# Recognition of a ParE toxin by a nanobody

A tyrosine, able to offer both an aromatic face and a hydrogen bond, distinguishes this largely helical site, where hydrophobic side chains adjoin a run of acidic ones. The target is ParE, the toxin of a type II parDE toxin-antitoxin system from Bacteroidota.

Target sequence: MEEESSYVVDITPEGETYYYDLLKYLYSTHSEESADRKSDEILDMALSLDKMPNRGSDEDKLAFLGVGHKYLLYEVTTRKTIKIIYFIDNSAKMVYVTDFFPTEMDDSRIEERNQ

Starting nanobody: QVQLVESGGGLVQAGGSLRLSCAASGRRITILIFGWFRQAQGKEREFVATIKLIPGKTYYTNSVKGRFTISRDDATNTVYLQMNSLKPEDTAIYYCAAGRLKRNKNPDEPENYLYWGQGTQVTVSS

Predicted complex (target, then binder):
Amino acid sequence: MEEESSYVVDITPEGETYYYDLLKYLYSTHSEESADRKSDEILDMALSLDKMPNRGSDEDKLAFLGVGHKYLLYEVTTRKTIKIIYFIDNSAKMVYVTDFFPTEMDDSRIEERNQ
Amino acid sequence: QVQLVESGGGLVQAGGSLRLSCAASGRRITILIFGWFRQAQGKEREFVATIKLIPGKTYYTNSVKGRFTISRDDATNTVYLQMNSLKPEDTAIYYCAAGRLKRNKNPDEPENYLYWGQGTQVTVSS
Repeated sequence: MEEESSYVVDITPEGETYYYDLLKYLYSTHSEESADRKSDEILDMALSLDKMPNRGSDEDKLAFLGVGHKYLLYEVTTRKTIKIIYFIDNSAKMVYVTDFFPTEMDDSRIEERNQ
Repeated sequence: QVQLVESGGGLVQAGGSLRLSCAASGRRITILIFGWFRQAQGKEREFVATIKLIPGKTYYTNSVKGRFTISRDDATNTVYLQMNSLKPEDTAIYYCAAGRLKRNKNPDEPENYLYWGQGTQVTVSS
């Protein structure tokens, strides 16, 4: 049996908290149908990191940690995007999703949320 | 892995009340809905109620509307089913289930639910 190159995606406790906060925002600012769709798409995008997780962009705000954080972008609207922030443990074949960060926030908040 | 444990079942007279509890252990972000299903002897499992954890919206099968209330305690990660004005027709094994609502699916569809409890018996005597 050939080895799979799949990773296990784990959303950290902090990542879960941020995801729930994002959902509260979506339901407060969008129709139920739109919020349902967007929440599903965001989570699916995070879980899609089980394949080819190196495709994300480097998160320079977290480079000082030496972990190698990356992100994917999800477009909520033409002016609002979400960074799905994660890092890869290649030896364990794990991807850890640590944040769902609205890019309209001050970038310094990335460091605060991911320490 | 998520585990769901139901409690609160039992024997009650028609017109009485019971409160079922479902405690979830484990941490999986993919759990965004909780539901209750039931299965009477010799019948197929049927939908009873579901709650979206965010924003808290609830859905019920028609036969229980106005009598049953689903709710959640965020602090304890526990979901409840308050069953009032019970009828003999409510007699069944009640299953807690958890998952997430997929696009283009209704809350009553079992495919939304990835995790299932072992069930708790509710018996309503006439």

All structures and outcomes here are computed predictions about the interface, not measurements. Numbering is sequential along each chain and follows no antibody scheme.

The tyrosine is target Y20, initially met by binder L32 in the CDR1 loop and I54 in CDR2. Binder K52 pairs with target E32 and D36, while binder R100 and R103 in CDR3 pair with target D40 and D44. Each step mutates the best design so far, called the reference.

## 1. R103Q

Predicted engagement of the target by the R103Q variant is essentially unchanged. Glutamine gives up the salt bridges to target D40 and D44 and rests against R37. Binder K102 gains a bridge to D40, which may compensate. The starting design remains the reference.

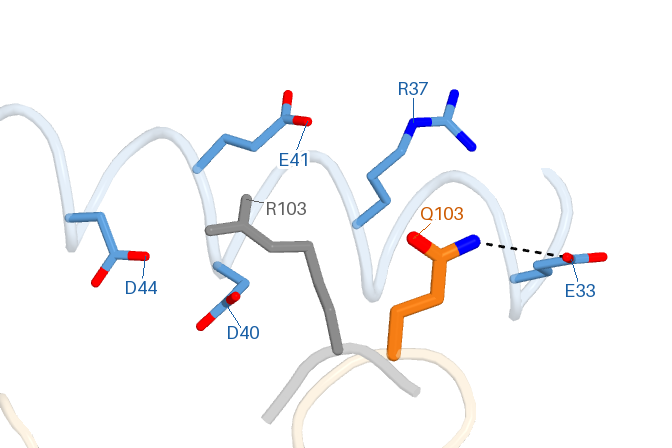
R103Q near target R37, D40 and D44, with the old side chain gray, the new one orange and target residues blue. Dashes in these pictures mark polar contacts in a single prediction; the text follows the consensus of the predictions, so the two can differ.

## 2. L32I/R100K

Built from the reference, L32I/R100K is predicted to be a far weaker binder. In the reference, L32 lies against target Y19, Y20 and L23, while R100 bridges target D40 and D44 and touches L43. The variant cannot be placed reliably and is dropped. Hydrophobicity and charge are conserved, so shape probably matters at one or both positions.

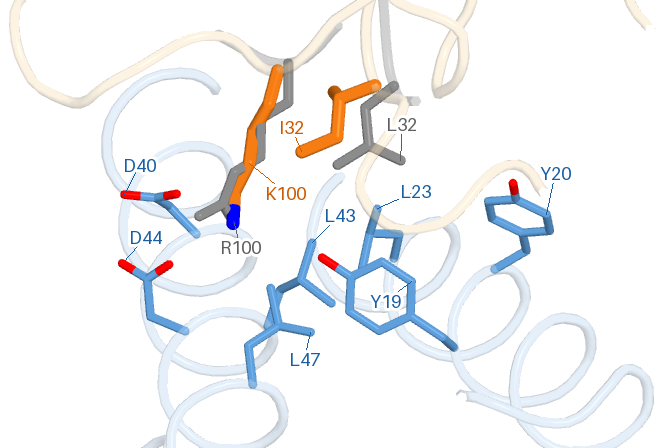
L32I/R100K laid onto the reference pose, near target Y20, L23, D40 and D44.

## 3. P55G/R100S

Where P55G/R100S is made, predicted affinity falls steeply. Glycine removes the CDR2 proline ring that meets target Y27, and serine removes a charge facing target D40 and D44. No dependable pose emerges, and either loss could be responsible. The reference stands.

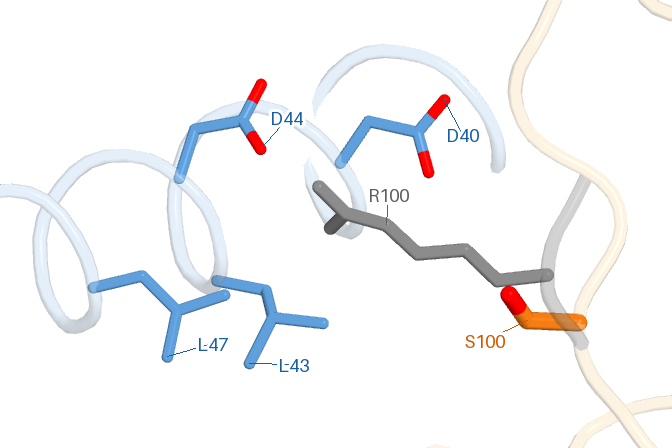
R100S beside target D40, L43 and D44.

## 4. I54D/R103K

Modelled engagement by I54D/R103K wanes sharply, and the pair is discarded. Binder I54 normally nestles among target Y20, L23, K24 and Y27. The variant's placement is uncertain, but a carboxylate in those largely nonpolar surroundings is the likelier cause, since binder position 103 tolerates glutamine.

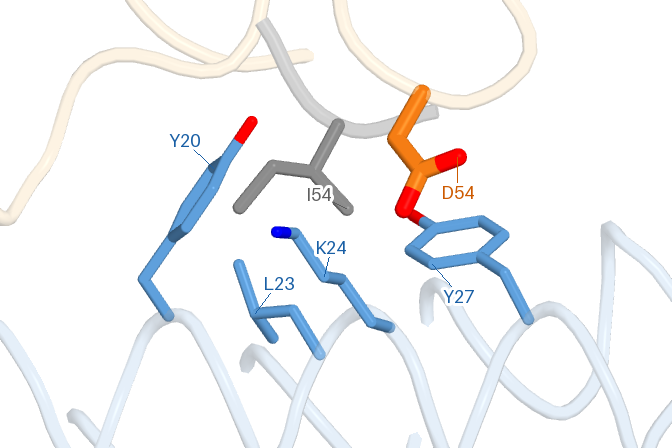
I54D among target Y20, L23, K24 and Y27.

## 5. P55I

The P55I variant is predicted to be the stronger binder and becomes the reference. Isoleucine keeps the contact with target Y27 and extends to E32, plausibly covering more surface than proline can. CDR3 also gains contacts: binder L101 meets target D36, and binder R103 adds packing with target R37 and a backbone hydrogen bond with D40.

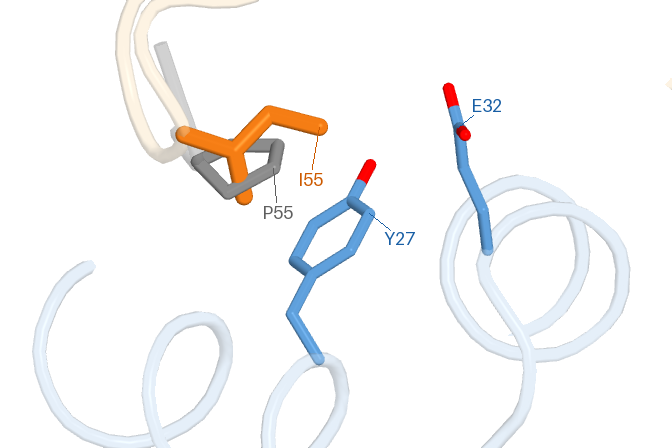
P55I beside target Y27 and E32.

## 6. I31M/I55V

With I31M/I55V, computed affinity slips, so neither mutation is kept. CDR1 position 31 only grazes target Y20 with either side chain. The shorter valine retains target Y27 but loses E32, and some of the recent CDR3 contacts disappear. This points to position 55 without isolating it.

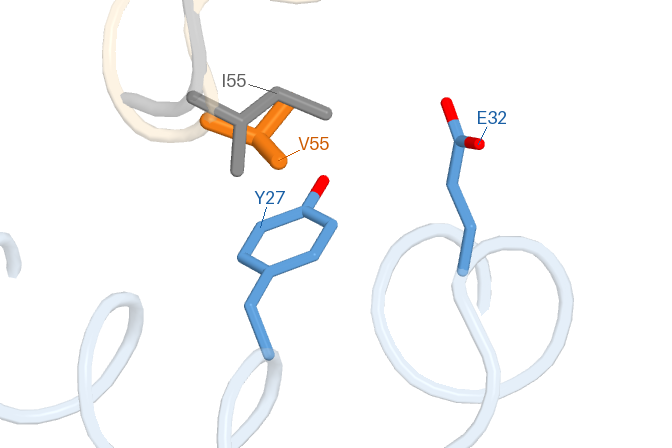
I55V beside target Y27 and E32.

## 7. R28Y

Predicted engagement by R28Y persists at about the same level. In CDR1, a backbone hydrogen bond with target Y20 gives way to a glancing contact with E16. Binder K57 gains packing with target E32 while binder L32 loses target Y19, changes that may balance. The reference keeps arginine.

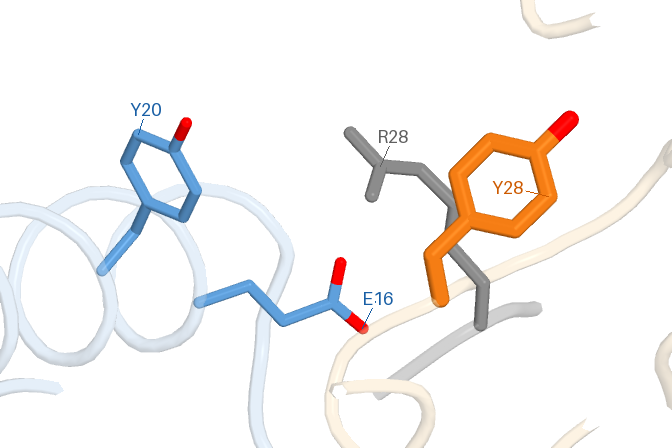
R28Y near target E16 and Y20.

## 8. R103S

The R103S variant is modelled as neither stronger nor weaker and is not adopted. Serine still touches target R37 but abandons D40, E41 and D44. As in step 1, the salt bridges of this arginine appear dispensable, perhaps because binder R100 and K102 serve the same aspartates.

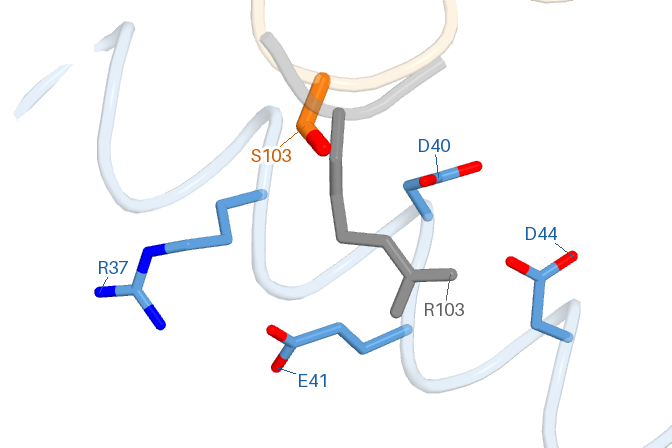
R103S near target R37, D40, E41 and D44.

## 9. I29D/K102Y

Where I29D/K102Y is made, expected affinity plunges, and no reliable complex is found. Aspartate puts negative charge where binder I29, in CDR1, meets target I11 and E16. Tyrosine removes a CDR3 charge paired with target D40 and D44. Either could suit this acidic surface poorly, and neither is retained.

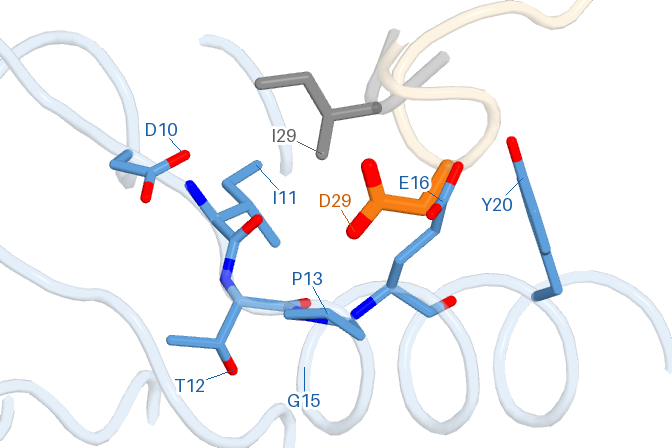
I29D laid onto the reference pose, near target I11, E16 and Y20.

## 10. R100Y/R103Y

Computed engagement by R100Y/R103Y wanes, leaving the reference in place. Binder Y100 still lies against target L43, and binder Y103 keeps target R37 and the backbone hydrogen bond with D40, but the arginines' salt bridges vanish. Given the tolerance at 103, losing R100 is probably the greater cost.

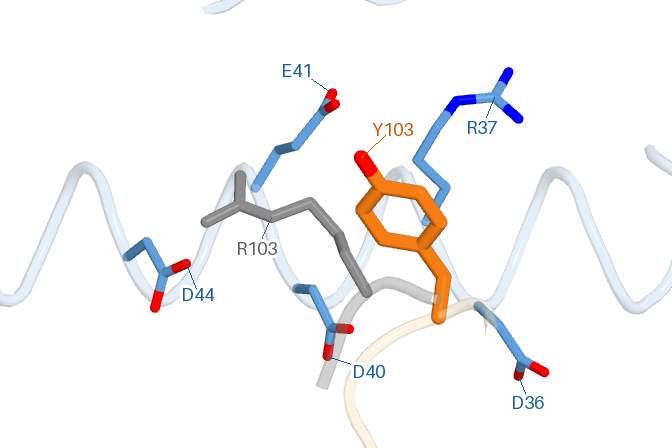
R103Y near target R37, D40 and D44.

## 11. I29V/K102R

Built from the reference, I29V/K102R is the stronger binder in prediction and replaces it. Although smaller, valine adds target Y19 and Y20 to the contacts with I11 and E16, suggesting a closer fit. Arginine preserves the bridges to target D40 and D44 and adds packing against D40. Either mutation may supply the gain.

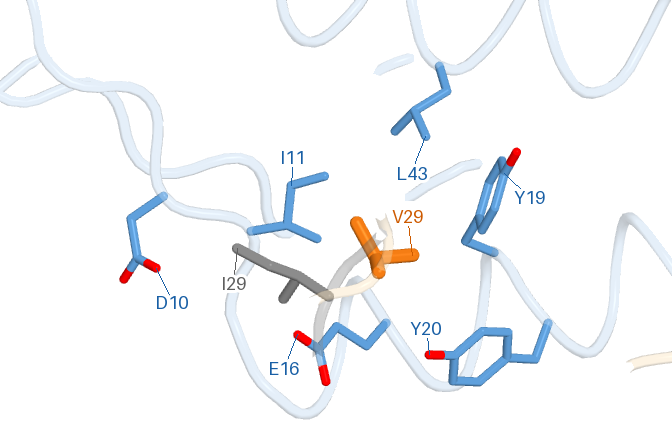
I29V among target I11, E16, Y19 and Y20.

## 12. V29F/R102L

With V29F/R102L, predicted affinity drops far, and the reference holds. Phenylalanine trades target Y19 and Y20 for L43, L47 and a backbone hydrogen bond with E16. Leucine cannot form salt bridges and only skims target D40, while binder R103 loses its bridge to target D44. Lost charge pairing may outweigh the new contacts, although the bulky ring could also contribute.

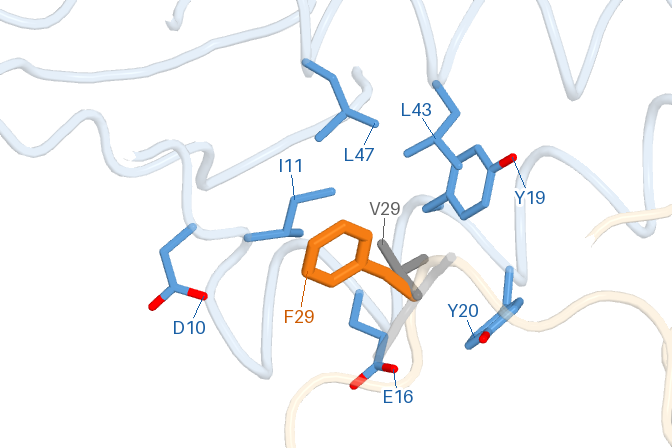
V29F near target I11, E16, L43 and L47.

## 13. I55V/L101H

Modelled engagement by I55V/L101H declines, and the pair is set aside. Valine again loses target E32. In CDR3, histidine only brushes target D36 and D40, whereas leucine rests against D36, and binder R100 loses its bridge to target D44. The echo of step 6 suggests that valine is too short, though it is never tested alone.

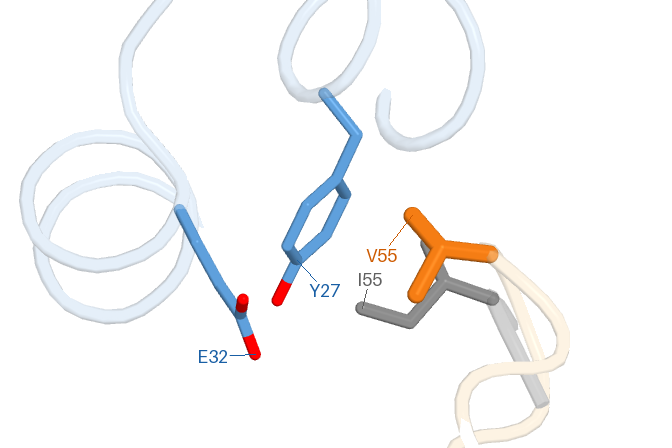
I55V with target Y27 and E32.

## 14. I54Q/Y59K

The I54Q/Y59K variant is predicted to bind far more weakly and is rejected. Glutamine still meets target L23 and Y27 but brings a polar amide to them, and binder L32 loses target Y20 and L23. Lysine at CDR2 position 59 forfeits the hydrogen bond to target E32. Both disruptions are plausible causes.

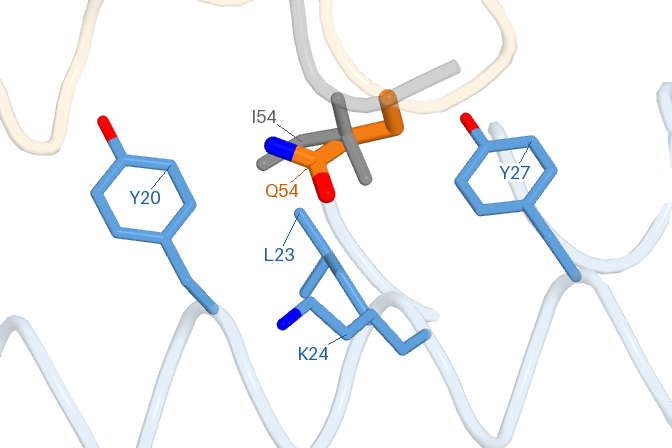
I54Q among target Y20, L23, K24 and Y27.

## 15. T30D/N112Q

Where T30D/N112Q is made, predicted affinity climbs, and the variant becomes the reference. Binder T30, in CDR1, only grazes target L43, and aspartate makes no lasting contact. Neither does CDR3 position 112, before or after. Binder R28 gains packing with target E16 and binder L101 loses target D36, but the contacts do not clearly explain the improvement.

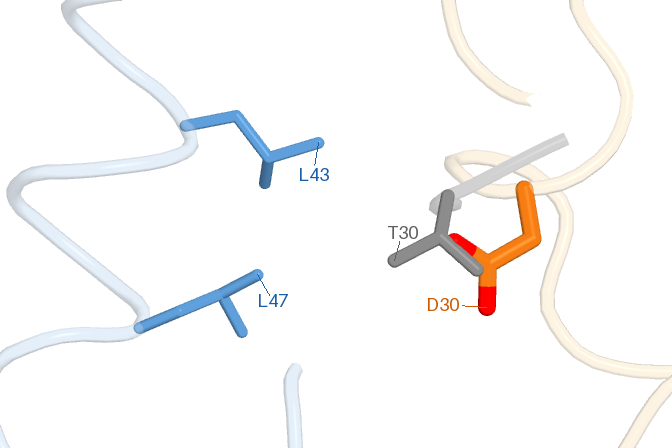
T30D with target L43 and L47.

## 16. R28I/L32Y

Expected engagement by R28I/L32Y fades severely, with no trustworthy pose, so the reference stays. Binder R28 normally packs and forms backbone hydrogen bonds with target E16 and Y20, while binder L32 fits against target Y20 and L23. Tyrosine may be too large at 32, although isoleucine at 28 could also disturb the loop.

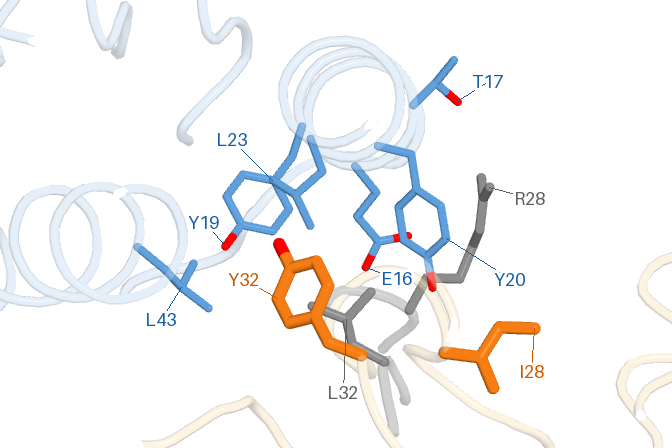
R28I/L32Y laid onto the reference pose, near target E16, Y20 and L23.

## 17. L32T/R100G

The L32T/R100G variant is computed to be a much weaker binder and is not carried forward. Its orientation is unresolved. Threonine offers less nonpolar surface to target Y20 and L23, and glycine removes the side chain that reaches target D40, L43 and D44. Either loss could account for the result.

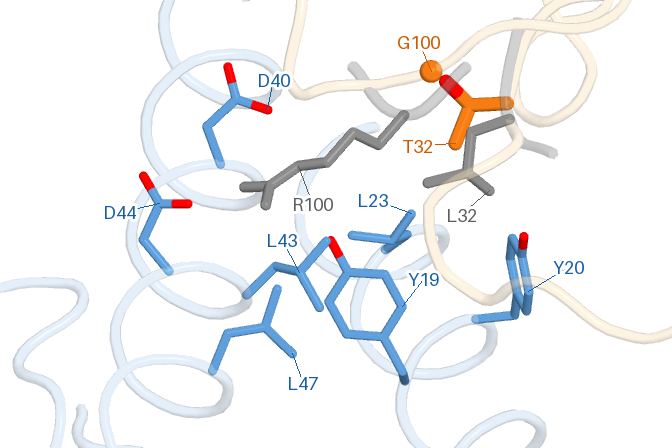
L32T/R100G near target Y20, L23, D40 and D44.

## What the target asks of a binder

The best design is that of step 15, carrying I29V/T30D/P55I/K102R/N112Q. It is predicted to bind far better than the start, with moderate confidence in the modelled interface.

Final nanobody: QVQLVESGGGLVQAGGSLRLSCAASGRRVDILIFGWFRQAQGKEREFVATIKLIIGKTYYTNSVKGRFTISRDDATNTVYLQMNSLKPEDTAIYYCAAGRLRRNKNPDEPEQYLYWGQGTQVTVSS

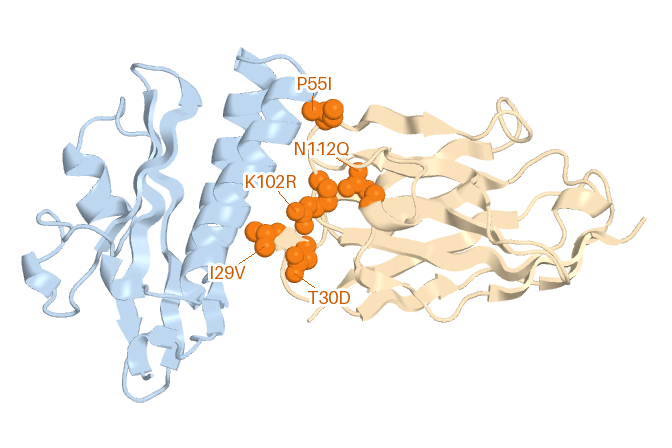
The final complex, with the target pale blue, the binder pale orange and side chains that differ from the start as orange spheres.

The predictions favor well-fitted aliphatic side chains along the target's hydrophobic surface: binder V29 near target I11 and Y19, binder L32 and I54 around target Y20 and L23, and binder I55 spanning target Y27 and E32. Only the benefit of I55 is isolated by a single mutation.

They also favor positive charge opposite target D40 and D44, supplied by binder R100 and R102, whereas position 103 tolerates glutamine or serine. Binder K52, K57 and Y59 provide polar contacts around target E32, though none is tested alone.

On the evidence of paired mutations, the predictions disfavor polar residues at binder position 54, aspartate or phenylalanine at 29, valine or glycine at 55, and loss of charge at 102. Every variant that replaces L32 or R100, even conservatively, is predicted to bind less well.